Antibody Fv edits against a bacteriocin immunity protein

Target, a bacteriocin immunity protein from Bacillales: MDKLTKEELIFLVKELMNPTLDNEKVSEYLDLLEKNVPHPAPSDLIFWSNEDYTAEQVVKIALNYKDE

Starting antibody Fv: VH: QVQLQQSGAELVKPGASVKLSCKASGYNFTYYYMNWVRQRPEQGLEWIGWIYPADGSTQYNEKFKGKATLTTDTSSSTAYMQLSRLTSEDSAVYFCARWFSSKEDDYWGQGTLVTVSA VL: DIVMTQSPATLSVTPGDRVSLSCRASQSVSFLIHWYQQKSHESPRLLIKYASSRASGIPSRFSGSGSGSDFTLSINSVEPEDVGVYYCQNKGNGRATFGAGTKLELK

In silico complex, binder last:
Amino acid sequence: MDKLTKEELIFLVKELMNPTLDNEKVSEYLDLLEKNVPHPAPSDLIFWSNEDYTAEQVVKIALNYKDE
Amino acid sequence: QVQLQQSGAELVKPGASVKLSCKASGYNFTYYYMNWVRQRPEQGLEWIGWIYPADGSTQYNEKFKGKATLTTDTSSSTAYMQLSRLTSEDSAVYFCARWFSSKEDDYWGQGTLVTVSA
Amino acid sequence: DIVMTQSPATLSVTPGDRVSLSCRASQSVSFLIHWYQQKSHESPRLLIKYASSRASGIPSRFSGSGSGSDFTLSINSVEPEDVGVYYCQNKGNGRATFGAGTKLELK
């Protein structure tokens, strides 16, 4: 499967942050995000965290994750 | 396989404190939120709060601030909840849970019964 | 704080019935509603995430719909093992709230 660029990942996260995103696309975009980042729970950075991250910050954290 | 094993039932007096434990296995404890939920007899589910073991950060339902204190011991992969100034309204089953995320399924402990009795 | 209101409180059914359980949020929660089933003496079990996505291993008779503030869990042909209490949950911004639950019981 093709790897997504940083810019494409930022697009996905911005779309997921949009409360009007179609439910069908929510599932699709979450799947794409999960496959393209090492972070175990990228959706938590968007939907759960109370740290008001920007989409760029979410992608940075998700890509820079190290499993120790 | 992921497993959350909670400590045994507690019988305590009003005004006392109790510390409940939730031992995790089958996954990397450090990098997942641990949530705690209360269920009073014949009542619904109430979210208490979470702790993130990697940095010790917490968030509490306002209702439980001052009542519940969440901690972890990452070396033993164990989450703890201390309940203080117990009253009869605190008698309940208390669950720990690692809630679903984009990559992971939902896992709950078996619950710990706390009974506050004079 | 967001309040989740579930109705009805209790629903008595016959196996094979199609049923709908309502969950209403006090303000818009977009698609951030999840549904749980809790059987007697068990821990809650995730059924539906993000309003309409079935969790792993959940039978296709369960479905979810809605967005914004009005959500529905549907069971298109109730089975005896579906007896239990059903909770809707919103979670976001580091906080979570459950509805009071709908008890599903057999006649």

The site centred on target Phe47 and Trp48, two helical aromatic residues. The starting light chain covered Phe47 and nearby Pro19, Val26 and Leu30, the heavy chain met Glu34 and the stretch from Pro40 to Ser43, and both touched Trp48. Numbering is sequential along each chain. All structures and binding effects described here were computed, not measured.

Round 1 combined heavy-chain Y33L + E104D with light-chain N93D. Tyr33 had rested on target Trp48, Glu104 had grazed target Pro40, and Asn93 had shared a backbone hydrogen bond with target Phe47. Benchmarked against the starting design, the variant ranked far lower for predicted binding. It gave no reliable pose, and no single edit could be blamed.

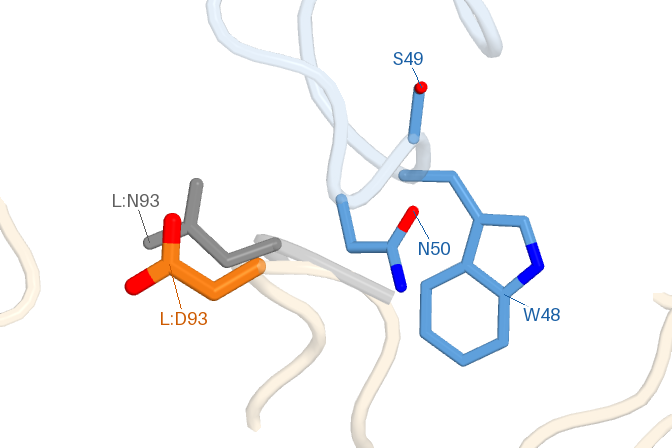
Light-chain N93D near target Trp48, Ser49 and Asn50, with the old side chain gray, the new one orange and target residues blue. Here and below, any dashes link polar atoms that lie close in one sampled model; some don't hold up in repeat predictions, and the text doesn't count them.

Round 2 tested heavy-chain K103L. Lys103 had touched target Glu34 and Pro40 and hydrogen-bonded to the backbones of Glu34, Val37 and His39. The edit left predicted binding about level with the current lead and was not kept. Leu103 lay against target Ser27, Leu30 and Asp31, while hydrogen bonds formed elsewhere to Glu34 and Ser27, perhaps offsetting those lost.

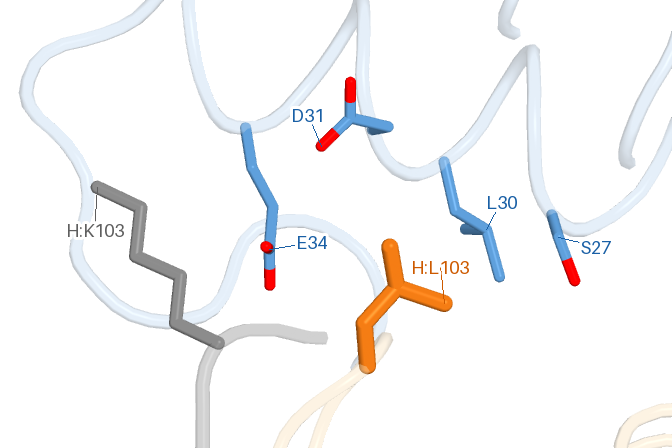
Heavy-chain K103L near target Ser27, Leu30, Asp31 and Glu34, with the old binder laid onto the new pose.

Round 3 made light-chain F31Y, where Phe31 had contacted target Val26 and Phe47. After the edit, predicted affinity was about the same, and Phe31 stayed. Tyrosine preserved the ring contacts and added a hydrogen bond to the target Leu16 backbone, which may only have repaid the cost of removing water from its hydroxyl.

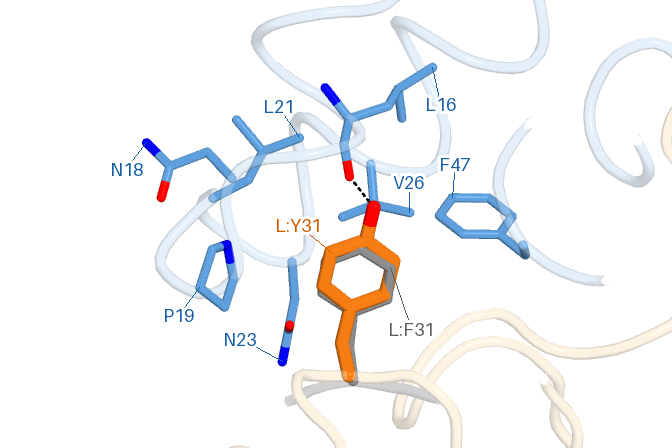
Light-chain F31Y near target Leu16, Val26 and Phe47.

Round 4 introduced heavy-chain N28R in CDR-H1, where Asn28 had scarcely reached target Asp67. The variant ranked higher for predicted binding than the current lead and replaced it. Arg28 formed a salt bridge with Asp67, and heavy-chain Tyr31 gained packing against target Pro40 and Asp67 and a hydrogen bond to the latter. The longer, positive side chain probably anchored CDR-H1 to this acidic loop residue.

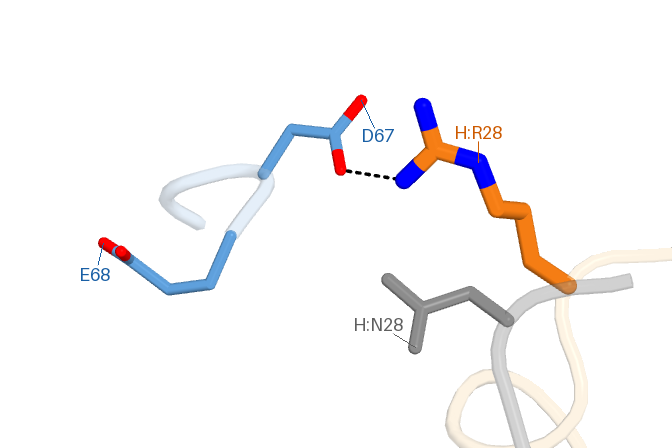
Heavy-chain N28R near target Asp67 and Glu68.

Round 5 paired light-chain S30G + R95F. Ser30 had rested on target Pro19, and Arg95 had brushed target Trp48. Predicted binding rose over the current lead, and both edits were carried forward. Neither new residue made much contact, but light-chain Phe31 now met target Pro19, and light-chain Ser52 met target Asn23. The loops may have settled closer, though the contribution of each edit was unresolved.

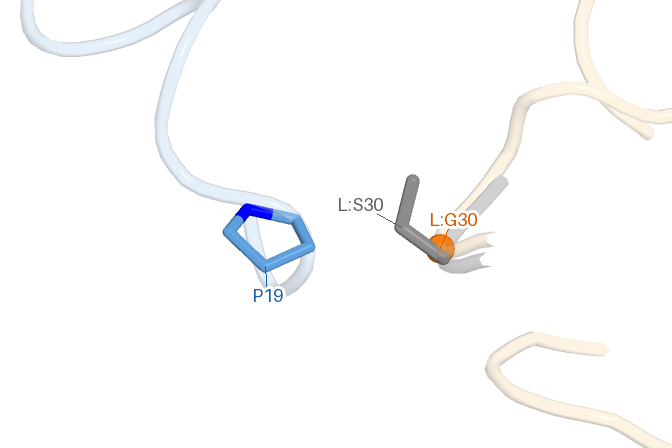
Light-chain S30G beside target Pro19.

Round 6 tested heavy-chain Y32R, whose original ring lay against target Ala41. Modelled affinity was lower after the edit, which was dropped. Arg32 still touched Ala41, but neighbouring Tyr31 lost its hold on target Pro40 and Asp67, suggesting that the Tyr32 ring helped position it.

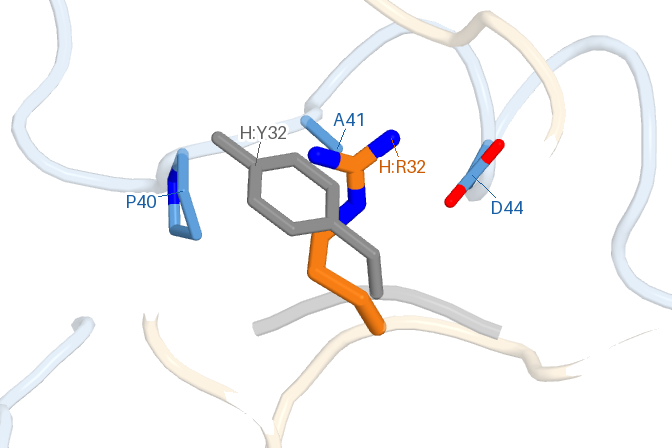
Heavy-chain Y32R near target Pro40, Ala41 and Asp44.

Round 7 combined heavy-chain Y33L + K103S with light-chain F31Y. Tyr33 had contacted target Asp44 and Trp48, Lys103 had met target Glu34 and formed a salt bridge with Asp31, and Phe31 had covered target Pro19, Val26 and Phe47. Against the current lead, the variant ranked far lower for predicted binding and was discarded. No dependable pose emerged. Since F31Y alone had been neutral earlier, the heavy-chain edits were the likelier cause.

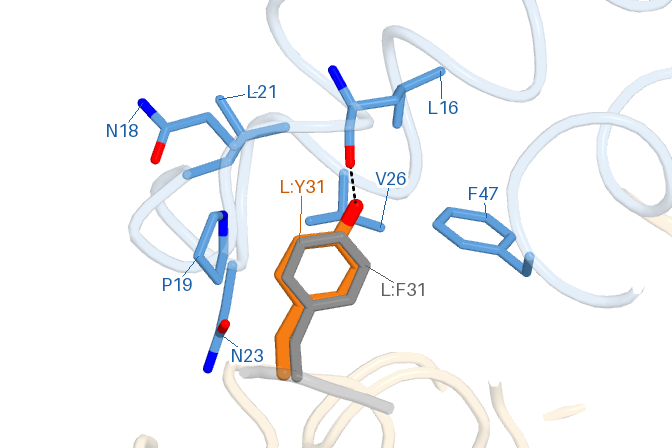
Light-chain F31Y near target Pro19, Val26 and Phe47.

Round 8 joined heavy-chain N35H + S102L to light-chain G94Q. Asn35 had grazed target Trp48, Ser102 had touched target Glu34 and hydrogen-bonded to Ser43, and Gly94 had shared a backbone hydrogen bond with target Trp48. Predicted binding fell sharply, so the current lead stood. The complex could not be modelled confidently, leaving lost hydrogen bonds and crowding by larger side chains as possible causes.

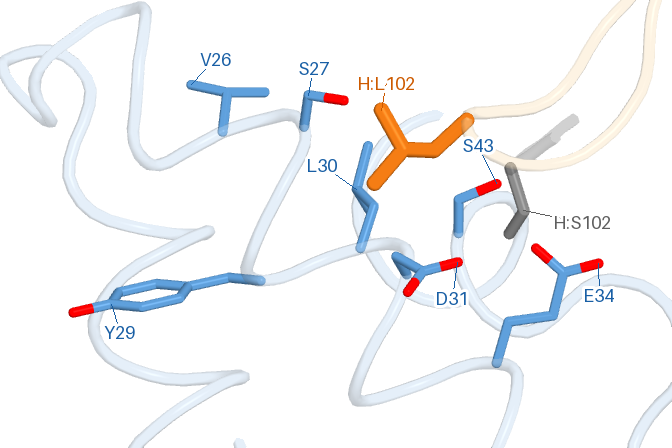
Heavy-chain S102L near target Leu30, Glu34 and Ser43, with the variant laid onto the earlier design's pose.

Round 9 made heavy-chain Y33K, replacing the ring that met target Asp44 and Trp48. Computed affinity was lower afterwards, and Tyr33 was retained. Lys33 lay along Trp48 and hydrogen-bonded to its backbone, but the Asp44 contact disappeared, as did backbone bonds from light-chain Asn93 and Gly94 to Trp48. A flexible chain apparently supported this region less well than a broad ring.

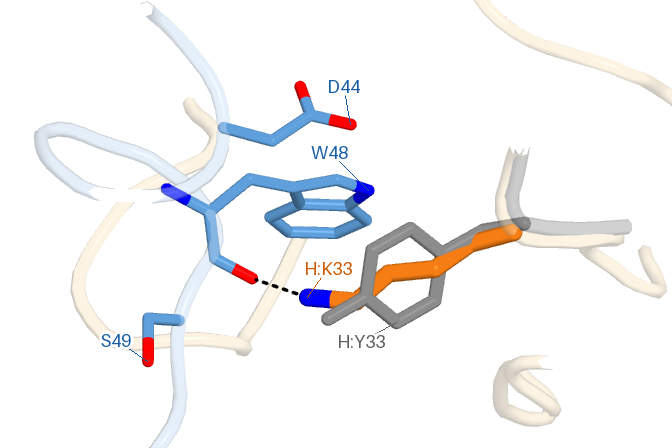
Heavy-chain Y33K near target Asp44, Trp48 and Ser49.

Round 10 tested light-chain K91R in CDR-L3, where Lys91 had leaned on target Trp48. The variant ranked about equally with the current lead for predicted binding and was not adopted. Arg91 kept that contact, as might be expected of another long, positive side chain. Light-chain Asn93 lost its backbone bond to Trp48 without evident cost.

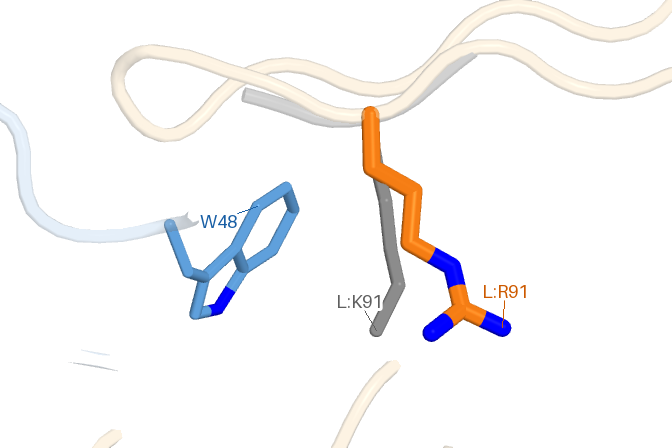
Light-chain K91R beside target Trp48.

Round 11 introduced light-chain F31P at the ring spanning target Pro19, Val26 and Phe47. Predicted binding dropped below the current lead, which stayed. Pro31 reached only Val26, and a new backbone hydrogen bond from light-chain Gly66 to target Asn23 accompanied losses elsewhere. Proline was probably too small to cover this hydrophobic patch.

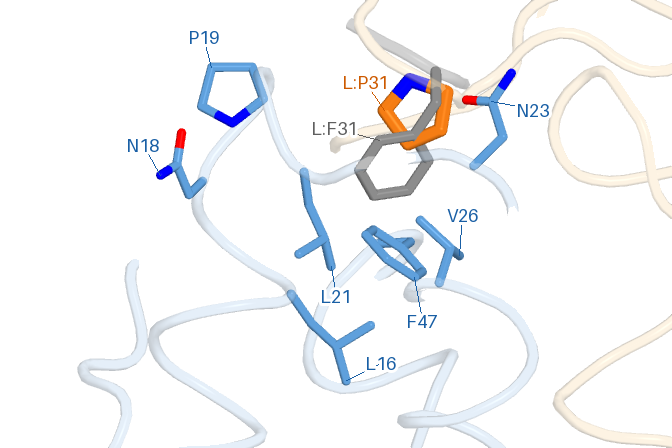
Light-chain F31P near target Pro19, Asn23, Val26 and Phe47.

Round 12 combined light-chain F31Y + K91F + N93K. Phe31 had covered the same patch, Lys91 had touched target Trp48, and Asn93 had bonded to the Trp48 backbone. After these edits, predicted affinity was higher, and the variant became the current lead. Tyr31 kept its packing, reached target Leu21 and hydrogen-bonded to the backbones of Leu16 and Pro19. Phe91 contacted both target Phe47 and Trp48, while the Lys93 backbone bonded to Phe47. The heavy chain gained contacts with target Ser49 and Asn50 but lost some with Glu34 and Ser43. Fuller aromatic packing was a plausible reason, although no edit could be credited alone.

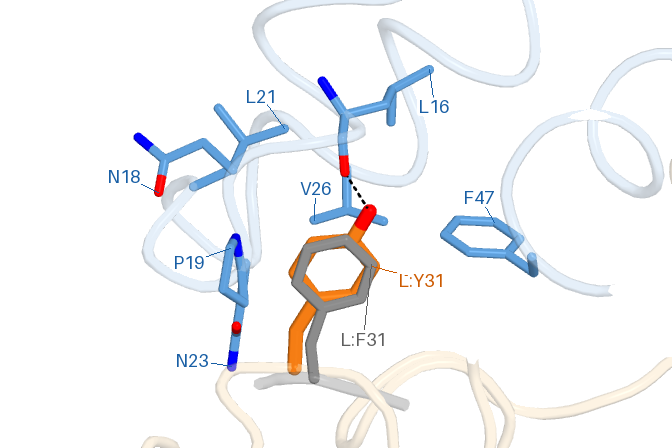
Light-chain F31Y near target Leu16, Pro19, Leu21, Val26 and Phe47.

Round 13 combined heavy-chain Y33M with light-chain G92L + G94M. Tyr33 had engaged target Asp44, Trp48 and Ser49, Gly92 had skimmed target Phe47, and Gly94 had bonded to the Phe47 backbone. Compared with the current lead, the variant ranked far lower for predicted binding and was set aside. Its pose was uncertain, but ring loss or added bulk in CDR-L3 could have been responsible.

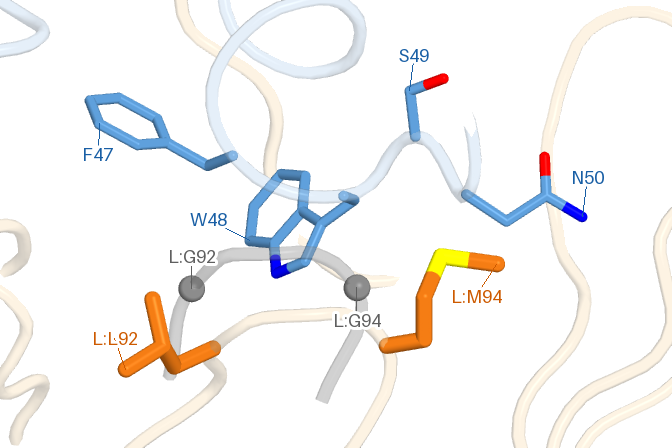
Light-chain G92L + G94M near target Phe47, Trp48, Ser49 and Asn50.

Round 14 made light-chain Y50G in CDR-L2, where Tyr50 had sat against target Val26, Leu30 and Phe47. Predicted binding fell far below the current lead, and the edit was rejected. No trustworthy pose remained, suggesting that the ring was a major support on this hydrophobic helical surface.

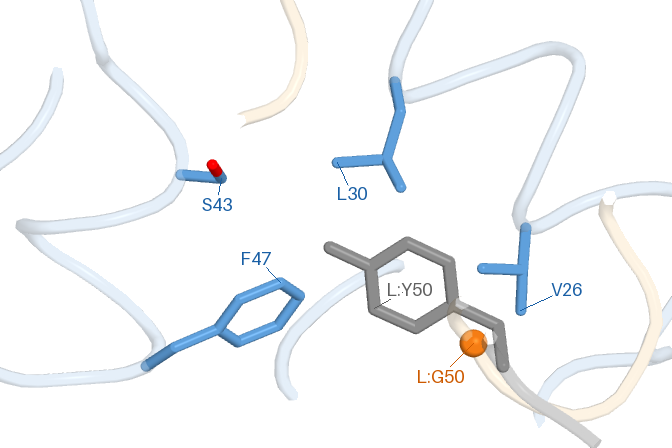
Light-chain Y50G near target Val26, Leu30, Ser43 and Phe47.

Round 15 joined heavy-chain R28K + Y31F to light-chain Y31S. Both heavy-chain residues had made polar contacts with target Asp67, and the light-chain tyrosine had covered the patch around target Pro19. Expected affinity was much lower afterwards, and the current lead stood. The variant could not be placed reliably. Losing the light-chain ring may have hurt, as in round 11, as may weaker ties to Asp67.

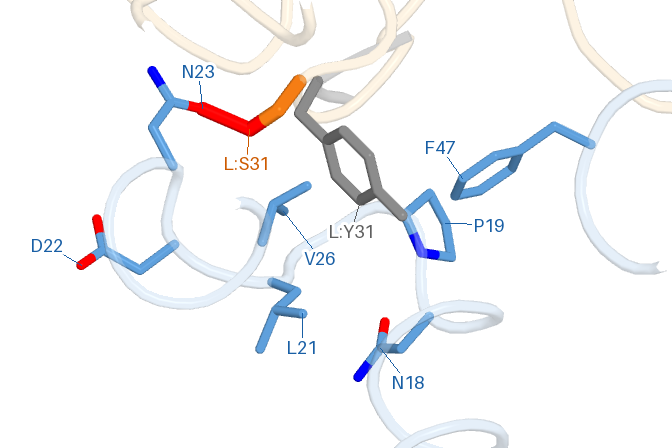
Light-chain Y31S near target Pro19, Leu21, Val26 and Phe47.

Round 16 combined heavy-chain S101A with light-chain S52A + G94T. Ser101 had hydrogen-bonded to target Asp44, Ser52 had brushed target Asn23, and Gly94 had bonded to the target Phe47 backbone. The variant ranked far below the current lead for predicted binding and was not kept. No credible pose explained the drop, though the lost Ser101 hydroxyl and a branched residue in place of glycine were candidates.

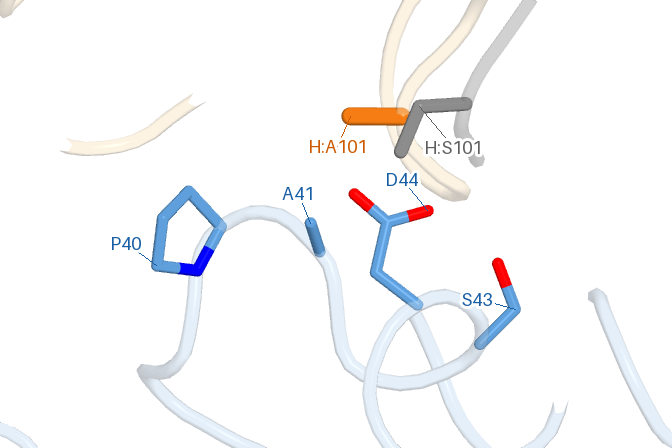
Heavy-chain S101A near target Pro40, Ala41, Ser43 and Asp44.

The best design came from round 12 and carried heavy-chain N28R with light-chain S30G + F31Y + K91F + N93K + R95F. It ranked far above the start for predicted binding, with a confidently modelled interface.

Final sequence: VH: QVQLQQSGAELVKPGASVKLSCKASGYRFTYYYMNWVRQRPEQGLEWIGWIYPADGSTQYNEKFKGKATLTTDTSSSTAYMQLSRLTSEDSAVYFCARWFSSKEDDYWGQGTLVTVSA VL: DIVMTQSPATLSVTPGDRVSLSCRASQSVGYLIHWYQQKSHESPRLLIKYASSRASGIPSRFSGSGSGSDFTLSINSVEPEDVGVYYCQNFGKGFATFGAGTKLELK

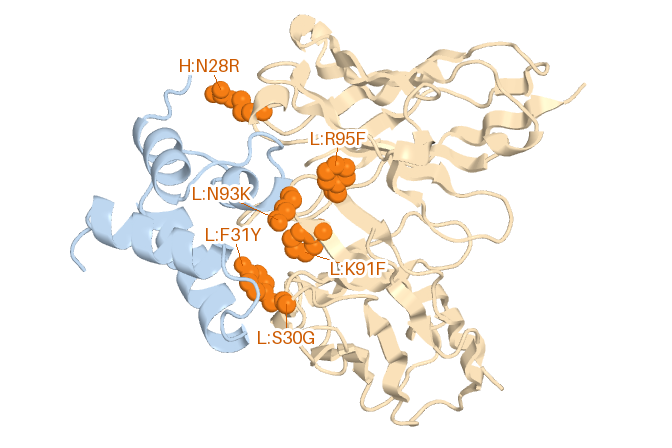
The final complex, with the target pale blue, the binder pale orange and side chains that differ from the start as orange spheres.

Overall, the predictions favored aromatic cover over target Phe47, Trp48 and the adjoining hydrophobic surface. Single edits supported rings at light-chain positions 31 and 50 and heavy-chain position 33, whereas light-chain Phe91 was tested only within a beneficial combination. At target Asp67, the predictions favored a salt bridge from heavy-chain Arg28, accompanied by heavy-chain Tyr31 and, beside it, Tyr32. Heavy-chain position 103 was more tolerant, accepting leucine.

The clearest thing to avoid was exchanging interface rings for small or charged side chains. Keeping light-chain Gly94 against the target backbone, and the small, polar heavy-chain Ser101 and Ser102 beside target Asp44 and Ser43, also appeared prudent, although that evidence came only from combined edits.